Nanobody binding to a cupin protein from Nonomuraea

The binder covers a patch of beta strands and adjoining loops, where small nonpolar side chains lie beside a histidine and a glutamate. This surface belongs to a mannose-6-phosphate isomerase-like protein of the cupin superfamily, from Nonomuraea. All structures and binding effects described here come from prediction, not from laboratory tests.

Target sequence: MSLRRSSLCPPGYRIGTQGVSTLPPGAVSHAGRTHVHEGPEIFVIVSGAGVAHIDGTASGFAAGDVLIVEAGEEHHLEAVTEVVTAWMHLEPA

Starting nanobody: QVQLQESGGGLVQAGGSLRLSCAASGNISSIQAMGWYRQAPGKEREFVAAIINNGITGYADSVKGRFTISRDNAKNTVYLQMNSLKPEDTAVYYCASLAGRYWGQGTQVTVSS

Predicted structure:
């Protein structure tokens, strides 16, 4: 098995803040006020499963999913199992 | 609108079992996951268990191995099988959609020693 590497940052953006978060079962992440943002936020679901709420629409997620939240969209994640995410907030370049 | 109705609570001796039911009705097609929370007097509400529409389940550490959540899709009903009950499990148990948008009225579970 060979390692394949690709950039997560699409053209026209740079990575601003970023991190890895662990949510215990039942935890609700990042529910909060939308700040004025110039770019999207990306969540890579490293492990676990739950439900994402993006602008009032609920969708299930599982490990391997990539969630894209557009600028200005209100969102939060709710963990059903323990969930590990790698996330990044993108800024215009 | 979604209505959630719990049933099956009661008084049971430690080591015993209870099965809670939560029947969902109304505009339920948008619900992606349902679960159980509980609140003991003087304590914060805490997560117990949840099930996603694809069948994946999750449990709080305090109930793992003793409680089992399941769903009957034909009846739009979620169940919580509670075995090996302890006095610490005494609480009002609430059925809820994930993120707490819809809640039942609660059912009392009391575990005596």
């Amino acid at each position: 098995m060979s390692l394949r590497r690709s950039s997560l940052c699409p053209p026209g953006y740079r990575i601003g803040t970023q991190g890895v978060s662990t949510l215990p079962p039942g935890a609700v992440s990042h529910a909060g006020r939308t700040h004025v943002h110039e770019g999207p936020e990306i969540f890579v679901i490293v492990s676990g499963a739950g439900v994402a709420h993006i602008d009032g629409t609920a969708s299930g997620f599982a490990a391997g999913d990539v969630l894209i939240v557009e600028a200005g969209e209100e969102h939060h994640l709710e963990a059903v199992t323990e969930v590990v995410t790698a996330w990044m907030h993108l800024e215009p370049a | 609108q979604v209505q959630l109705q719990e049933s099956g609570g009661g008084l049971v001796q430690a080591g015993g079992s209870l099965r809670l039911s939560c029947a969902a009705s109304g505009n339920i097609s948008s619900i992606q996951a349902m679960g159980w929370y509980r609140q003991a007097p003087g304590k914060e509400r805490e997560f117990v268990a949840a099930i996603i529409n694809n069948g994946i389940t999750g449990y709080a550490d305090s109930v793992k191995g003793r409680f089992t959540i399941s769903r009957d899709n034909a009846k739009n009903t979620v169940y919580l099988q509670m075995n090996s009950l302890k006095p610490e499990d005494t609480a009002v148990y609430y059925c809820a959609s994930l993120a707490g948008r819809y809640w039942g009225q609660g059912t009392q579970v009391t575990v005596s020693s």

Residues are numbered sequentially along each chain, without an antibody numbering scheme. The patch comprises target strand residues A49, G50, V51, H53, A58, S59, G60 and E78, and loop residues P25, G26, V28, V80 and T81. Each variant is made from, and compared with, the best design so far, called the incumbent.

The first edit is I to L at position 52, in CDR2, where isoleucine rests against target A49, G50 and V80. Carrying it, the binder is predicted to interact more strongly than the incumbent, and the edit stays. Leucine keeps the same partners, so shifting the branch away from the backbone probably improves the fit to this nonpolar spot.

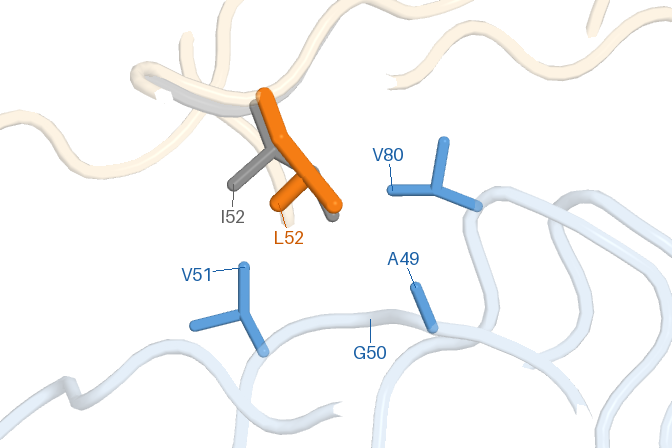
I to L at position 52, with the old side chain gray, the new one orange, and target A49, G50, V51 and V80 blue. Here and below, any dashes link polar atoms that lie close in one sampled model; the text follows the consensus of the predictions, so the two can differ.

Next is A to S at position 33, in CDR1, where alanine grazes target V51. This makes for an essentially unchanged binder in the model and is not kept. Serine also just brushes V51, while binder Q32 loses its contact with V51 and binder A99 its backbone hydrogen bond to target E78.

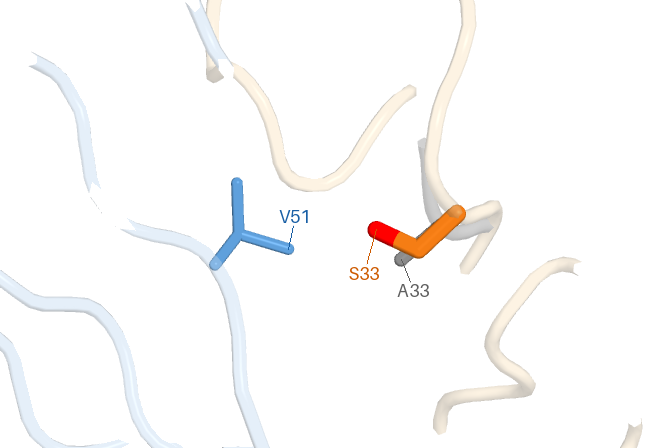
A to S at position 33, with target V51.

A to F at position 50 replaces a CDR2 alanine lying against target V80. Relative to the incumbent, the predicted interaction is far weaker. No reliable complex emerges, suggesting that the ring has no room beside V80.

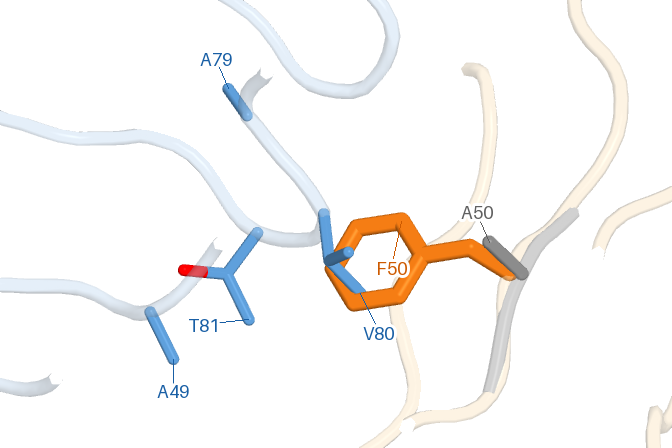
A to F at position 50, overlaid on the incumbent's pose, with target A49, A79, V80 and T81.

A to I at position 33 changes the alanine that skims target V51. Predicted affinity turns out much lower. The model cannot place the binder with confidence, perhaps because a branched side chain crowds this space.

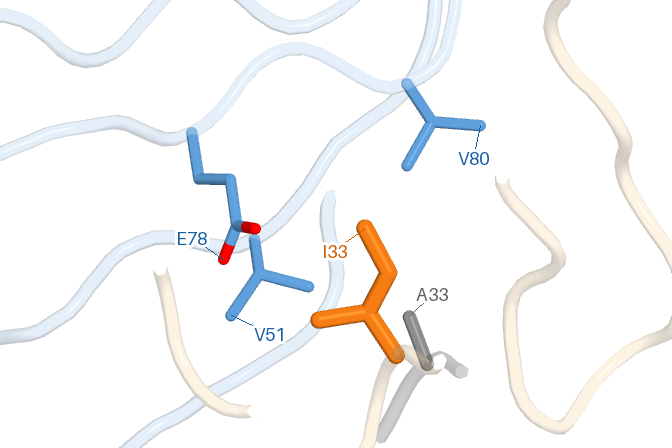
A to I at position 33, with target V51, E78 and V80.

Y to T at position 59 alters a CDR2 tyrosine in faint contact with target P25 and V80. The modelled interaction roughly matches that of the incumbent, which remains. Threonine makes the same marginal contacts, so the ring seems to contribute little.

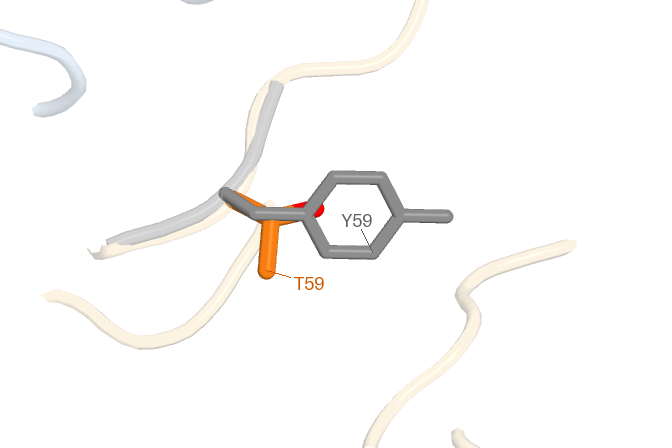
Y to T at position 59, with no target residue close enough to draw.

T to K at position 57 changes a CDR2 threonine at the fringe of target V80 and T81. This makes for a binder predicted to be about as good, and it is not adopted. Lysine brushes the same residues, apparently finding no partner for its charge.

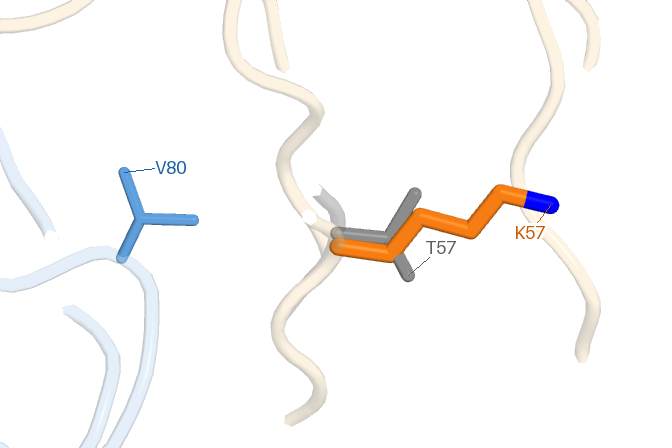
T to K at position 57, with target V80.

L to H at position 98, in CDR3, replaces a leucine set against target E78. The computed interaction is stronger, and this variant becomes the incumbent. Histidine lies against target H53, binder A99 gains packing with E78, and binder Y37 gives up its hydrogen bond to E78. A polar ring plausibly suits this histidine and glutamate neighbourhood better than leucine does.

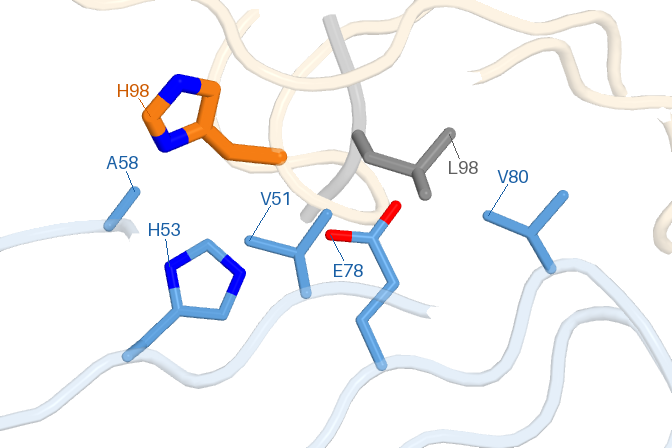
L to H at position 98, with target V51, H53, A58, E78 and V80.

Q to V at position 32 changes a CDR1 glutamine lying across target V51, A58 and S59. Predicted affinity is about unchanged, and glutamine stays. Valine meets the same residues, which suggests that the amide is dispensable.

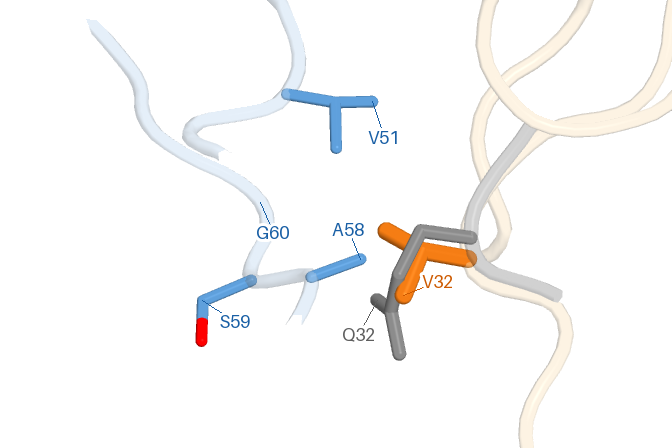
Q to V at position 32, with target V51, A58, S59 and G60.

A to D at position 33 comes with Y to P at position 59. The alanine now lightly touches target V51, E78 and V80, and the tyrosine grazes target P25 and V80. Carrying both, the binder is predicted to interact far more weakly, and no dependable pose is found. Aspartate may repel E78 or proline may distort the binder's strand, but the two cannot be separated here.

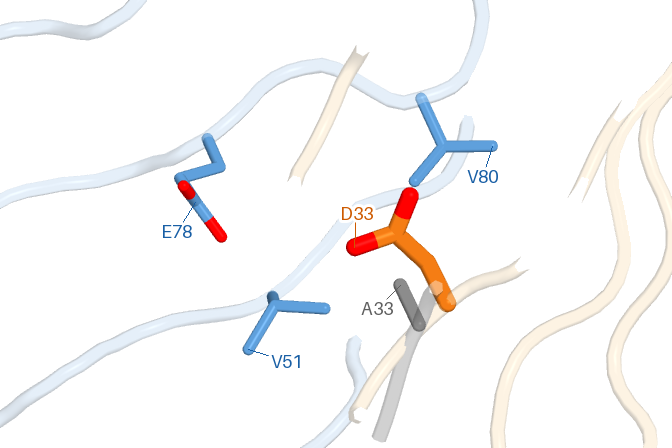
A to D at position 33, with target V51, E78 and V80.

G to Q at position 58 replaces a CDR2 glycine that just reaches target V80 and T81. This makes for a much worse binder in the prediction. Its placement becomes uncertain, possibly because close approach to this target loop needs glycine's small size or backbone freedom.

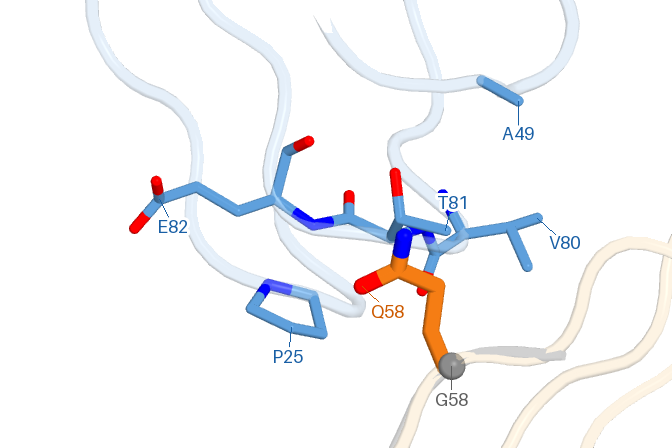
G to Q at position 58, overlaid on the incumbent's pose, with target P25, A49, V80, T81 and E82.

L to Y at position 52 is paired with G to I at position 58. The leucine covers target A49, G50 and V80, and the glycine skims target V80 and T81. The modelled interaction is far weaker, with no trustworthy complex. Both edits add bulk near V80, and either could be responsible.

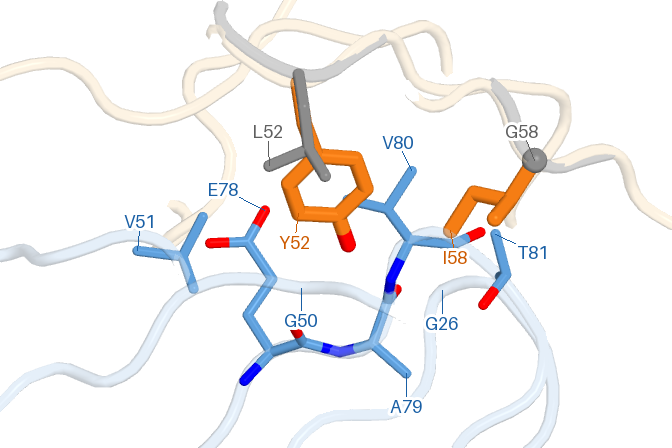
L to Y at position 52 and G to I at position 58, overlaid on the incumbent's pose, with target G50, V51, V80 and T81 among those drawn.

L to Q at position 52 accompanies A to Y at position 99, in CDR3. The leucine contacts target A49, G50 and V80, while the alanine sits against target E78 and hydrogen bonds to it through the backbone. Predicted affinity turns out much lower. Glutamine hydrogen bonds to the backbone of target G50 and F61, and tyrosine keeps the E78 contacts and reaches target V28. These gains may not repay the lost leucine packing, though neither edit is isolated.

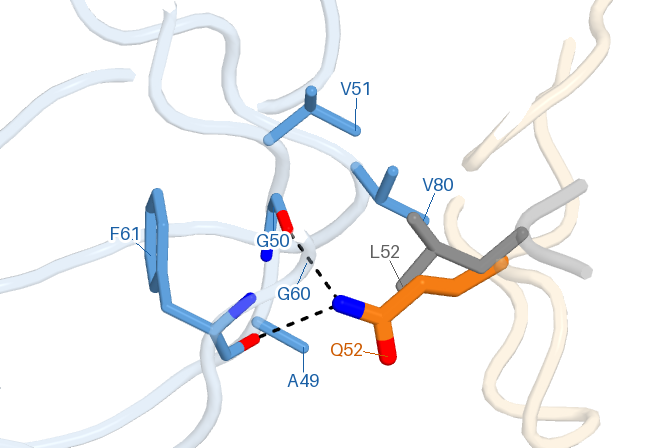
L to Q at position 52, with target A49, G50, V51, G60, F61 and V80.

Another variant combines A to F at position 50 with A to Y at position 99, replacing the alanines against target V80 and E78 respectively. Its predicted interaction is far weaker than the incumbent's, and the binder finds no convincing position. Phenylalanine alone had this effect earlier, so little can be inferred about tyrosine.

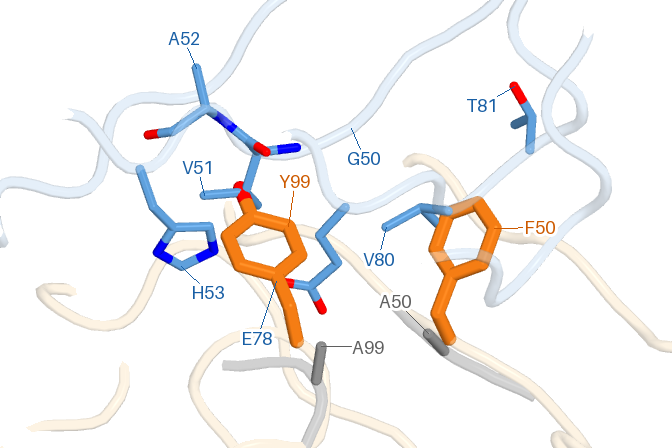
A to F at position 50 and A to Y at position 99, overlaid on the incumbent's pose, with target V51, H53, E78 and V80 among those drawn.

A to F at position 50, beside target V80, is then tried alone with binder H98 present. It makes for a much worse binder in the model. Again no pose is credible, so the change in CDR3 does not appear to relieve the crowding.

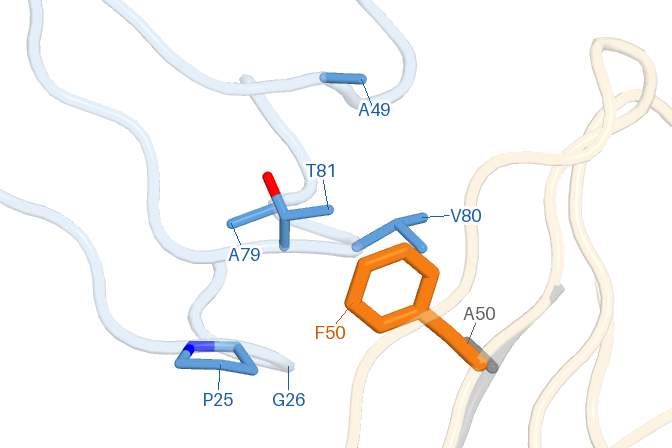
A to F at position 50, overlaid on the incumbent's pose, with target P25, G26, A49, A79, V80 and T81.

A to S at position 33 returns alongside T to A at position 57. The alanine grazes target V51, E78 and V80, and the threonine grazes target V80 and T81. The predicted interaction is stronger, and both edits are carried forward. Serine now hydrogen bonds to E78, while the new alanine remains peripheral. That bond is a plausible cause, but serine alone was neutral before H98 arrived, so the gain belongs to the pair in this background.

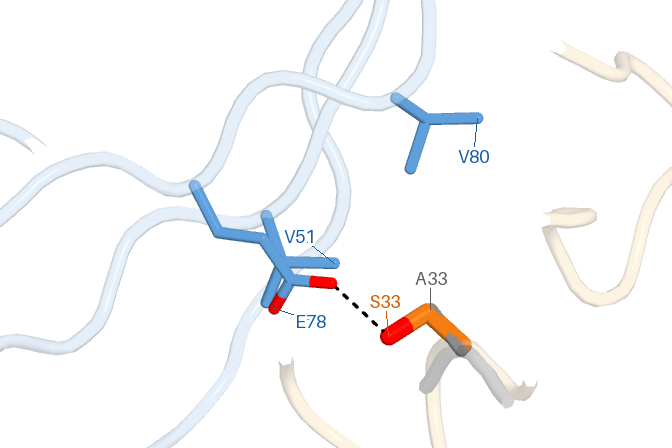
A to S at position 33, with target V51, E78 and V80.

Y to N at position 59 changes the tyrosine bordering target P25 and V80. Computed affinity is about the same, and tyrosine stays. Asparagine retains only a slight touch on P25, consistent with a side chain that matters little.

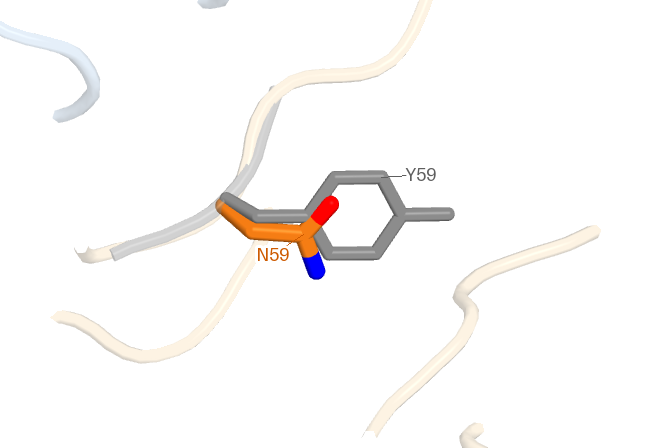
Y to N at position 59, with no target residue close enough to draw.

L to I at position 52 and H to L at position 98 restore starting residues where leucine meets target A49, G50 and V80 and histidine meets target H53. Carrying both, the binder is predicted to interact far more weakly. Isoleucine keeps the same partners, but L98 lies against target V51 and E78 in place of H53, and binder A99 loses its packing with E78. This agrees with the earlier individual gains from L52 and H98.

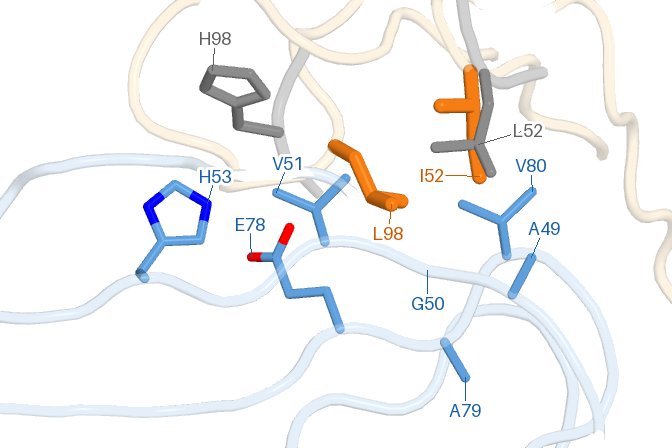
L to I at position 52 and H to L at position 98, with target A49, G50, V51, H53, E78, A79 and V80.

The best design overall carries S33, L52, A57 and H98. It is predicted to bind far better than the start, with moderate confidence in the modelled interface.

Final nanobody: QVQLQESGGGLVQAGGSLRLSCAASGNISSIQSMGWYRQAPGKEREFVAAILNNGIAGYADSVKGRFTISRDNAKNTVYLQMNSLKPEDTAVYYCASHAGRYWGQGTQVTVSS

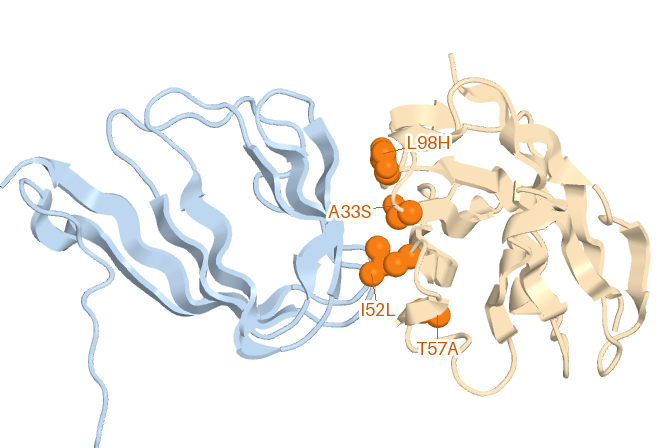
The final complex, with the target pale blue, the binder pale orange, and side chains that differ from the start as orange spheres.

On this target, the predictions favor a close nonpolar fit around target A49, G50 and V80, supplied by leucine at binder position 52 and a small alanine at 50. On the polar side, they favor histidine at 98 against target H53, with binder S33 and the backbone of A99 hydrogen bonding to target E78, the serine being supported only together with A57. Binder position 32 covers target V51, A58 and S59 with either glutamine or valine. Binder F47 against target P25 and G26, and binder I56 against target A49, complete the interface but are untested.

Binder positions 57 and 59 look tolerant, although proline at 59 is suspect. Aspartate at 33, tyrosine or glutamine at 52, and tyrosine at 99 likewise appear only in unfavorable pairs. The predictions argue most clearly against added bulk facing the target: phenylalanine at 50, isoleucine at 33, or glutamine in place of the glycine at 58.